Changes to a minibinder against phosphoribosyl-ATP pyrophosphatase

The target is phosphoribosyl-ATP pyrophosphatase from Corynebacterium aurimucosum.

Target sequence: MEEYYFVKNFESLFEELSQKIAERPEGSGTVEAFDKGIHHLGKKIIEEAGEVWIAAEYQSDEELAEEMSQLLYWLQVMAHKRGLKLEDIYSYL

Starting binder: SSAESARVLAELRRTVAEAMIRIRQVYRERGGYDEELEDVMVDVNLMMAQGFWDSLAGVVEIGKILVEYVEDEELREKLERAIEVGERYAQ

Here is the predicted structure of the unmutated complex.
Amino acid sequence: MEEYYFVKNFESLFEELSQKIAERPEGSGTVEAFDKGIHHLGKKIIEEAGEVWIAAEYQSDEELAEEMSQLLYWLQVMAHKRGLKLEDIYSYL
Amino acid sequence: SSAESARVLAELRRTVAEAMIRIRQVYRERGGYDEELEDVMVDVNLMMAQGFWDSLAGVVEIGKILVEYVEDEELREKLERAIEVGERYAQ
């Protein structure tokens, strides 16, 4: 019997970010980053990719997982900025 | 010797990575809005991707950029020493 867990994952994060961008709650870092635009998001992606690289070489599994989660977050904000759905991305896996 | 050069490169990479980690920590403590620190982190990441991480001379160049942004005196001095040694072996 499968146990059902309520764990944030790539899909539930995408839904959460979609709601934040649509509802624009006060003080949202996601909304602020979204509004700054594609050039800003591109810089965040490049920055975080480097953090993943260094963490992989010199940091713990926990620190690497944290950096990877941050990179996934920035990729999702970019996807929302460009109007992509997860299905669009998954079709190229 | 080639064994000594490999050891110097490994030690320099470790120290430069320590500097990157510290600079990233400062950037995050400032809420991710320090544009100068963001720019330097992006620049270094692009240099690494272009092969600067692969040679002693390349890592020395990265270290020279980063040393200006290390606020911790002990780490800065450690990085400066590692760069000096790396320069000697890169000749």

All structures and binding outcomes here are computed predictions, not experimental measurements.

The starting binder is our first baseline, the best design so far, and the first mutant adds M20W and M48S. Binder Met20 rests on target Ile54, and binder Met48 on target Trp53 and Ile54. Against the baseline, predicted binding comes out far worse. The mutant has no reliable placement on the target. Crowding at position 20 or lost hydrophobic contact at 48 could be responsible.

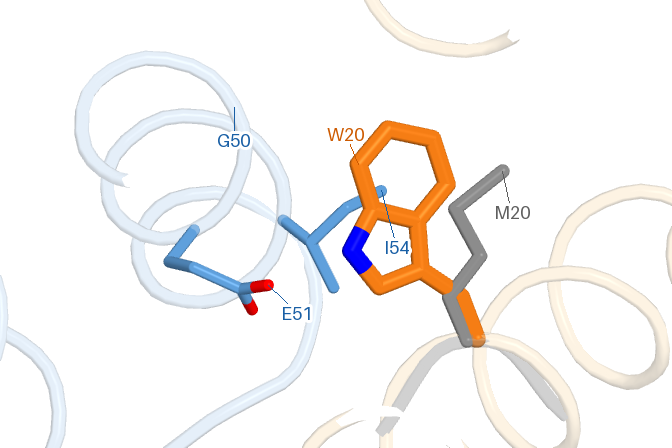
M20W laid onto the earlier pose, with the old side chain gray, the new one orange, and target Gly50, Glu51 and Ile54 blue. Throughout, dashed lines are the polar contacts of just the one model drawn; the text follows the consensus of the predictions, so the two can differ.

Next come R14K, I21K, M48K and A57E. In the binder's first helix, Arg14 lies against target Tyr58 and Ile21 against target Ile54 and Gln59. Binder Met48 covers target Trp53 and Ile54, while binder Ala57 has no persistent contact. The prediction is a large regression from the baseline. No dependable complex emerges, plausibly because the lysines at 21 and 48 bring charge onto a hydrophobic patch.

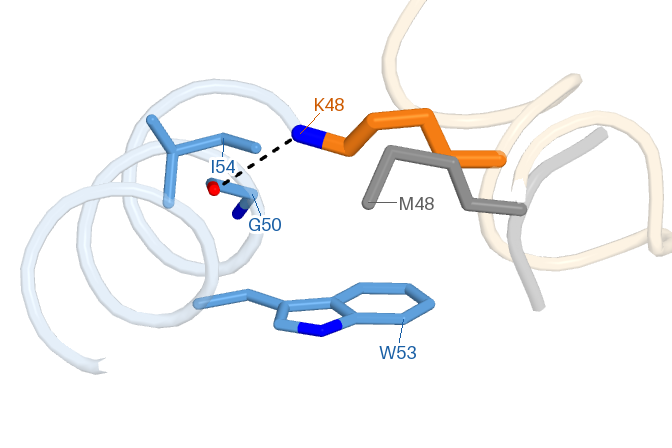
M48K beside target Gly50, Trp53 and Ile54.

Another mutant combines Y33E, N45M, L66I and V85I. Tyr33, in a binder loop, hydrogen-bonds to target Glu32, and Asn45, in the second helix, to the backbone of target Ile46 and Glu47. The other two positions make no lasting contact. This binder is predicted to underperform the baseline. Its Glu33 sits near the like-charged target Glu32, and its Met45 lies on target Gly50 and Ile54, while binder Trp53 loses contact with that isoleucine. The new packing may not repay these losses, though no single change can be blamed.

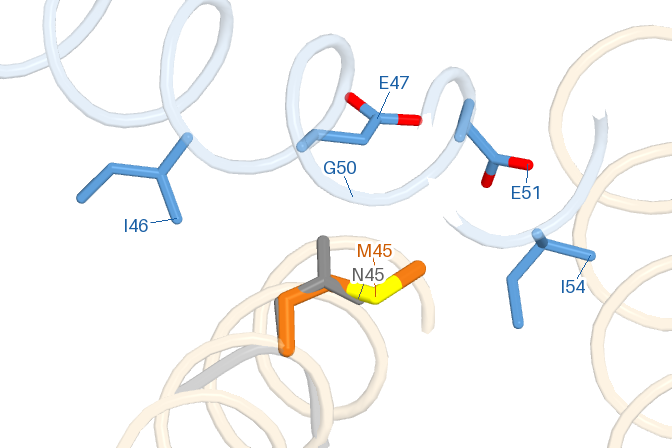
N45M among target Ile46, Glu47, Gly50, Glu51 and Ile54.

R14M, A17S, R24Y and A49T go in together. Binder Arg14 and Ala17 meet target Tyr58, the alanine also reaching Ile54, and binder Ala49 grazes target Trp53. Binder Arg24, in the first helix, forms salt bridges with target Glu51 and Glu67 and a hydrogen bond with Gln59. If these changes are made, binding is expected to be far poorer. The binder finds no convincing pose. Tyrosine cannot replace those salt bridges, which may be part of the reason.

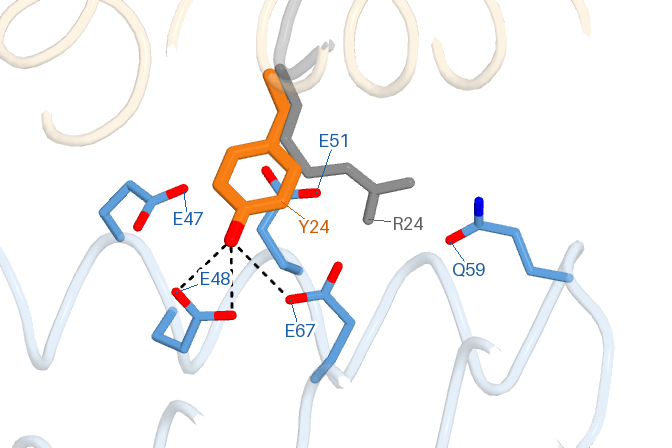
R24Y facing target Glu47, Glu48, Glu51, Gln59 and Glu67.

R28N and M48W alter binder Arg28, which pairs with target Glu48 and Glu67, and the methionine over target Trp53 and Ile54. The predicted advantage goes to the baseline by a wide margin. Without a trustworthy pose, we can only suspect the lost charge pairing, the bulk of tryptophan, or both.

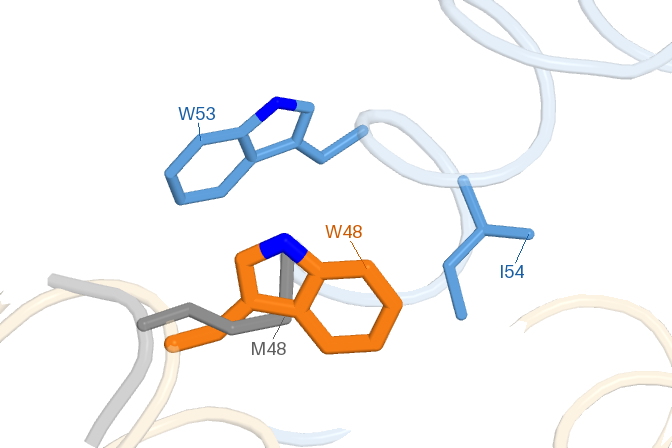
M48W next to target Trp53 and Ile54.

N45Y alone replaces the binder asparagine that bonds to the backbone of target Ile46 and Glu47. Compared with the baseline, modelled binding is better. The tyrosine lies across target Glu47, Gly50 and Glu51 and hydrogen-bonds to Glu51. Glycine leaves a hollow on a helix surface, and a flat ring probably fills it well. That seems to outweigh losing the backbone bonds, along with the contacts of binder Ala17 with target Ile54 and binder Met41 with target Glu47. N45Y is carried forward.

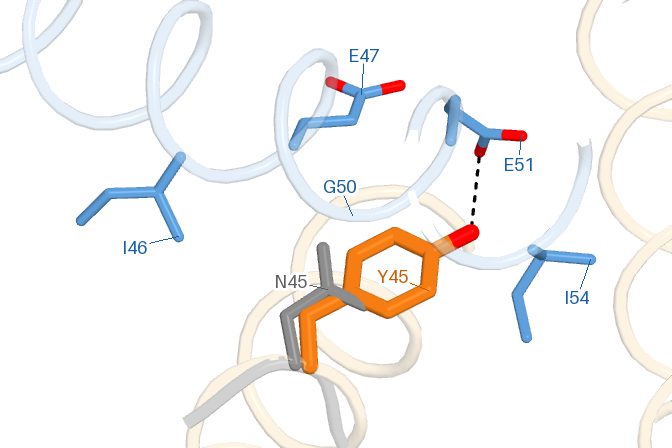
N45Y over target Glu47, Gly50 and Glu51.

The next mutant carries S5A, A6R, E38S and L56P. Of these binder positions, only Glu38 in the second helix engages the target, pairing with Lys44 but also lying close to Glu47. The prediction is an improvement on the baseline. Binder Ser38 now hydrogen-bonds to target Glu47, so relief of charge repulsion may be worth more than the lost salt bridge, although the serine is not tested alone. All four changes join the baseline.

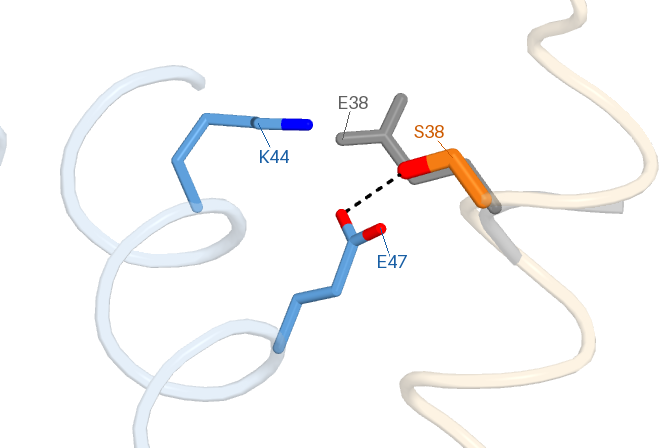
E38S near target Lys44 and Glu47.

Y33E now appears by itself, at a binder loop residue that in this baseline only brushes target Glu32. The mutant is predicted to roughly match the baseline, which stays. Binder Glu33 holds no steady contact. Elsewhere, binder Arg24 gains salt bridges with target Glu47 and Glu48 but loses its bond to Gln59, and binder Trp53 slips off target Trp53. Position 33 appears to matter little here.

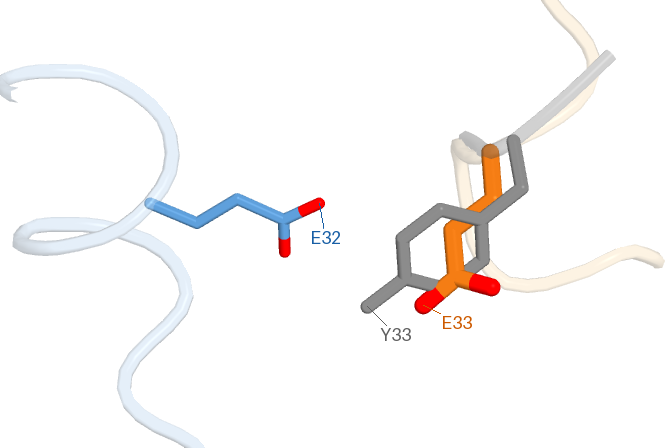
Y33E with target Glu32.

V42I, Y45N, M48A and W53A span the second helix and the following loop. Binder Val42 touches target Glu47, binder Tyr45 covers target Gly50, and binder Met48 and Trp53 both meet target Trp53, with the binder tryptophan also bonding to target Glu57. With these changes, binding is expected to be far poorer. No credible pose remains, probably because so much packing surface disappears at once.

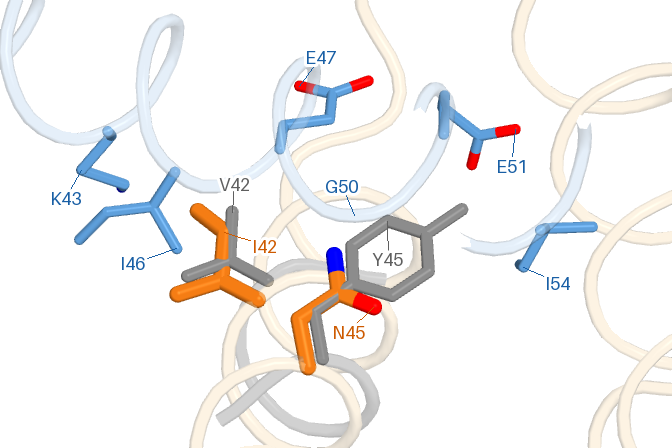
Y45N and V42I along target Lys43, Ile46, Glu47 and Gly50.

R24E and L46R change the binder arginine paired with target Glu51 and Glu67 and the binder leucine resting on target Ile46. The baseline has a large predicted advantage. Binder Glu24 still touches target Glu51 but puts negative charge beside both glutamates, while binder Arg46 scarcely reaches target Ile46. Repulsion and lost hydrophobic packing could both contribute.

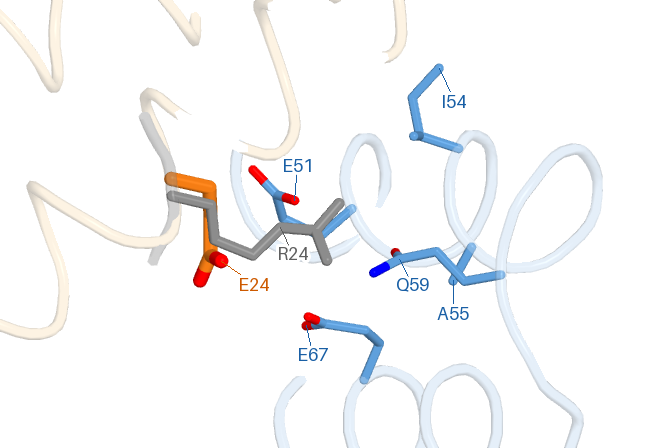
R24E near target Glu51, Gln59 and Glu67.

Next are R14P, I21N, R24N and D39N. Binder Arg14 skims target Tyr58, binder Ile21 sits on target Ile54 and Gln59, binder Arg24 pairs with target Glu51 and Glu67, and binder Asp39 pairs with target Lys43. Computed binding is far worse than for the baseline. The proline does pack against target Tyr58, but binder Asn21 hardly meets its partners. Binder Asn24 keeps only packing on target Glu51, and binder Asn39 a hydrogen bond to target Lys43. Neutral amides seem poor substitutes for these charged and hydrophobic groups, and proline may also strain the helix.

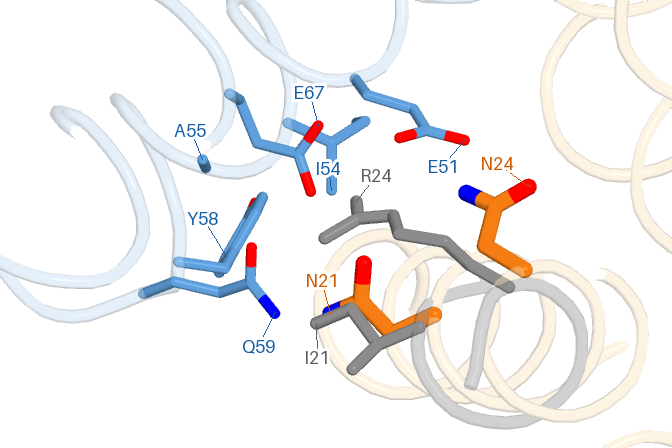
R24N and I21N opposite target Glu51, Ile54, Gln59 and Glu67.

R13Q, R24E, E35D and M48V follow. Binder Arg13 grazes target Tyr58 and binder Glu35 has no stable partner, while binder Arg24 and Met48 hold the target's glutamates and hydrophobic patch respectively. The prediction is a large step back from the baseline. Binder Glu24 again faces like charges, and binder Val48 reaches target Trp53 but not Ile54. Binder Tyr45 picks up contacts with both of those residues, apparently without making up the loss.

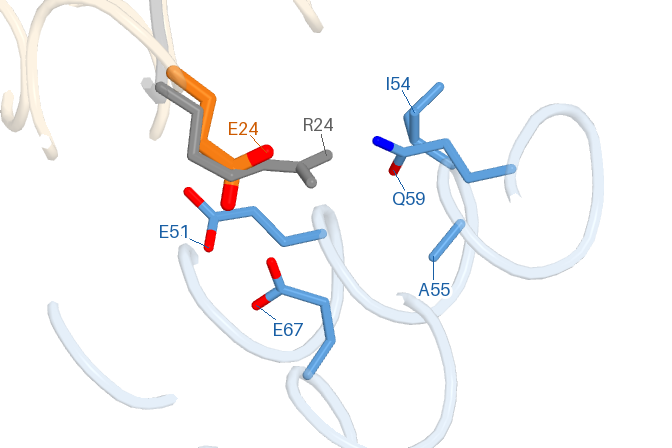
R24E with target Glu51, Ile54 and Glu67.

A5S, Y33E, S38Q and Y45N involve two peripheral binder positions, the serine bonded to target Glu47, and the ring over target Gly50. This binder is expected to fall short of the baseline. Its Gln38 keeps the hydrogen bond and touches target Lys43, while its Asn45 regains the backbone bonds and still meets target Gly50. Binder Tyr27 and Met41 also gain contacts with target Glu47. Given the earlier N45Y result, losing the ring is the likeliest cause.

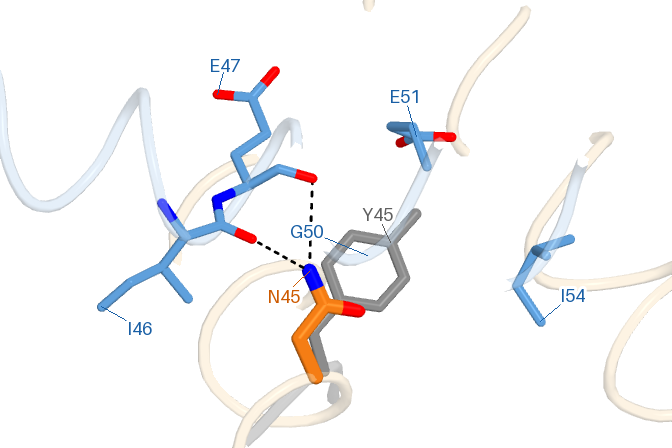
Y45N beside target Ile46, Glu47, Gly50 and Glu51.

Y27D and D43L replace binder Tyr27, which hydrogen-bonds from the first helix to target Lys44, and binder Asp43, which has no regular target partner. If both are made, binding is predicted to be better. Neither new residue touches the target consistently, so the contacts do not explain the gain. Both changes enter the baseline.

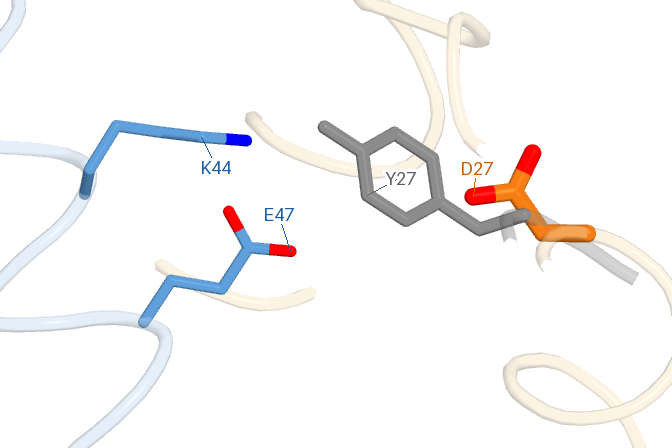
Y27D with target Lys44 and Glu47.

R28Y and M48F put rings in place of the binder arginine paired with target Glu48 and Glu67 and the methionine on target Trp53 and Ile54. The computed advantage lies heavily with the baseline. Binder Phe48 keeps both of methionine's partners, whereas binder Tyr28 holds none. That points toward the missing salt bridges, although a poorer fit of the rigid phenylalanine cannot be excluded.

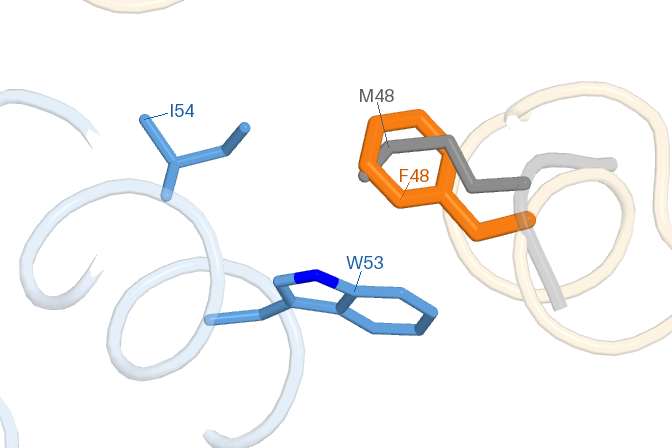
M48F against target Trp53 and Ile54.

Y45N on its own exchanges the binder ring lying across target Glu47, Gly50 and Glu51. Relative to the baseline, predicted binding is worse. The bonds to the backbone of target Ile46 and Glu47 return, binder Ala17 regains target Ile54, and binder Val42 reaches target Lys43. This isolated reversal suggests that the ring's broad packing is worth more than those contacts together.

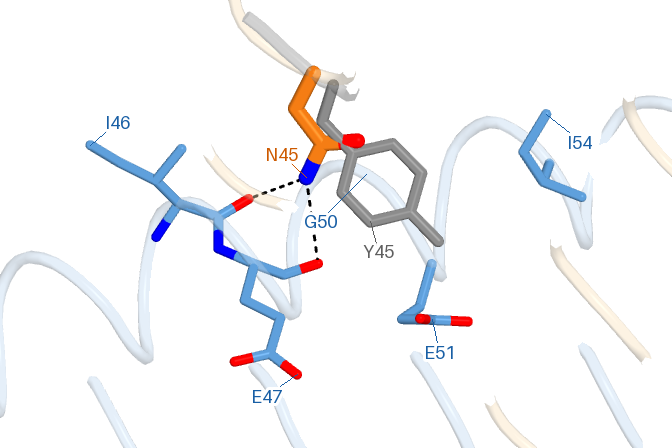
Y45N over target Ile46, Glu47, Gly50 and Glu51.

Another mutant has R14K, I21V, R28K and E35R. In order, the old binder residues touch target Tyr58, pack against Ile54 and Gln59, pair with Glu48 and Glu67, and brush Lys36. The prediction is a regression from the baseline. Binder Lys14 and Lys28 only graze target Tyr58 and Glu66 respectively, binder Val21 keeps just target Gln59, and binder Arg35 approaches the positive target Lys43. Keeping charge or hydrophobicity may not suffice when reach is lost, and the added repulsion could also count.

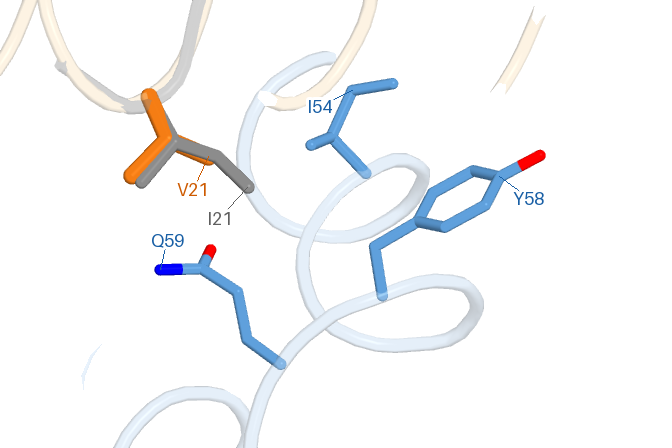
I21V beside target Ile54, Tyr58 and Gln59.

Y45N is then paired with A57P, changing the ring over target Gly50 and an alanine in the binder's third helix with no steady contact. This binder is predicted to bind less well than the baseline. The contacts shift just as with Y45N alone and the proline gains none, so the missing ring is probably explanation enough.

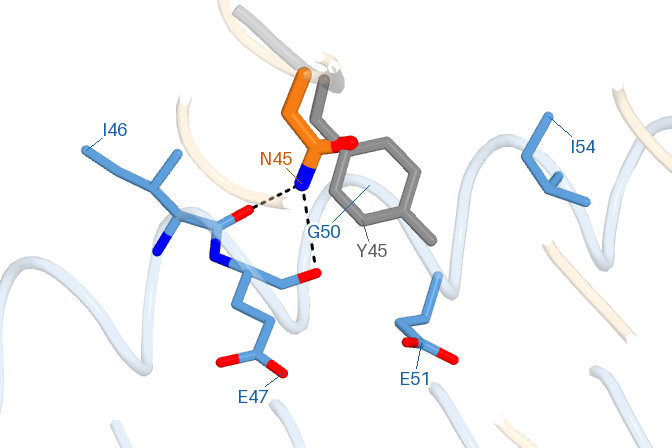
Y45N among target Ile46, Glu47, Gly50, Glu51 and Ile54.

R6E, S38D, Y45V and M48A change a binder arginine without a stable contact, the serine bonded to target Glu47, the ring over target Gly50, and the methionine on target Trp53 and Ile54. With these in place, binding is expected to be far poorer. Binder Asp38 pairs with target Lys44 but brings negative charge back beside Glu47. Binder Val45 meets target Ile46 and Gly50, and binder Ala48 only target Trp53. Nearby packing rearranges, but probably cannot offset the smaller side chains and renewed repulsion.

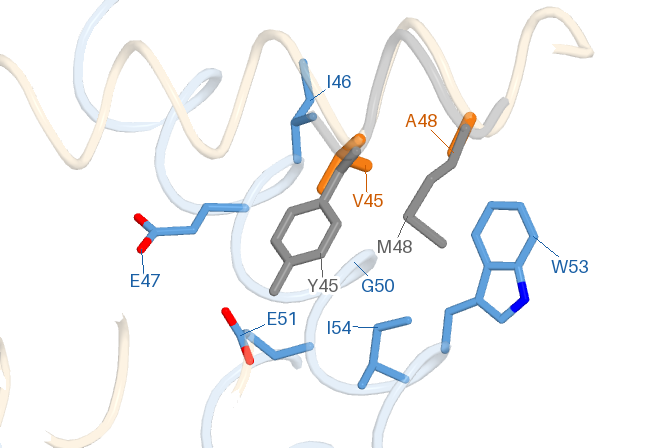
Y45V and M48A facing target Ile46, Gly50, Trp53 and Ile54.

The best design overall carries S5A, A6R, Y27D, E38S, D43L, N45Y and L56P. It has a confidently modelled interface and is predicted to bind far better than the starting binder.

Final binder: SSAEARRVLAELRRTVAEAMIRIRQVDRERGGYDEELSDVMVLVYLMMAQGFWDSPAGVVEIGKILVEYVEDEELREKLERAIEVGERYAQ

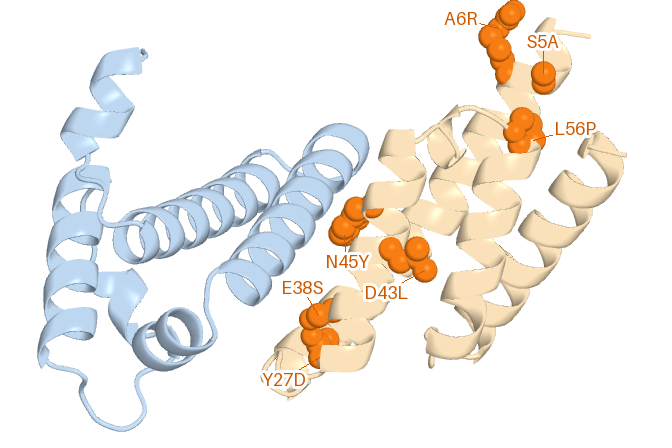
The final complex, with the target pale blue, the binder pale orange and side chains that differ from the start as orange spheres.

The predictions favor a binder that covers the target's helical patch of Ile46, Gly50, Trp53 and Ile54. The clearest preference is for tyrosine at binder position 45, over target Gly50, where single changes in both directions put it ahead of asparagine. Around it, the best design keeps hydrophobic Met20, Ile21, Val42, Leu46, Met48 and its own Trp53, with its Arg14 and Ala17 against target Tyr58. Every mutant that replaces binder Met48 fares far worse, though always alongside other changes.

The target's charged residues appear to want long, positive arginines at binder positions 24 and 28. In the final model the first pairs with target Glu47 and Glu51, and the second with target Glu48 and Glu67. Binder Asp39 complements target Lys43, and a small neutral serine at binder position 38 seems to suit target Glu47. On the less certain evidence of combined changes, the predictions favor avoiding acids at binder positions 24 and 38, shorter or neutral substitutes for the two arginines, and small or charged side chains in place of the large hydrophobic ones.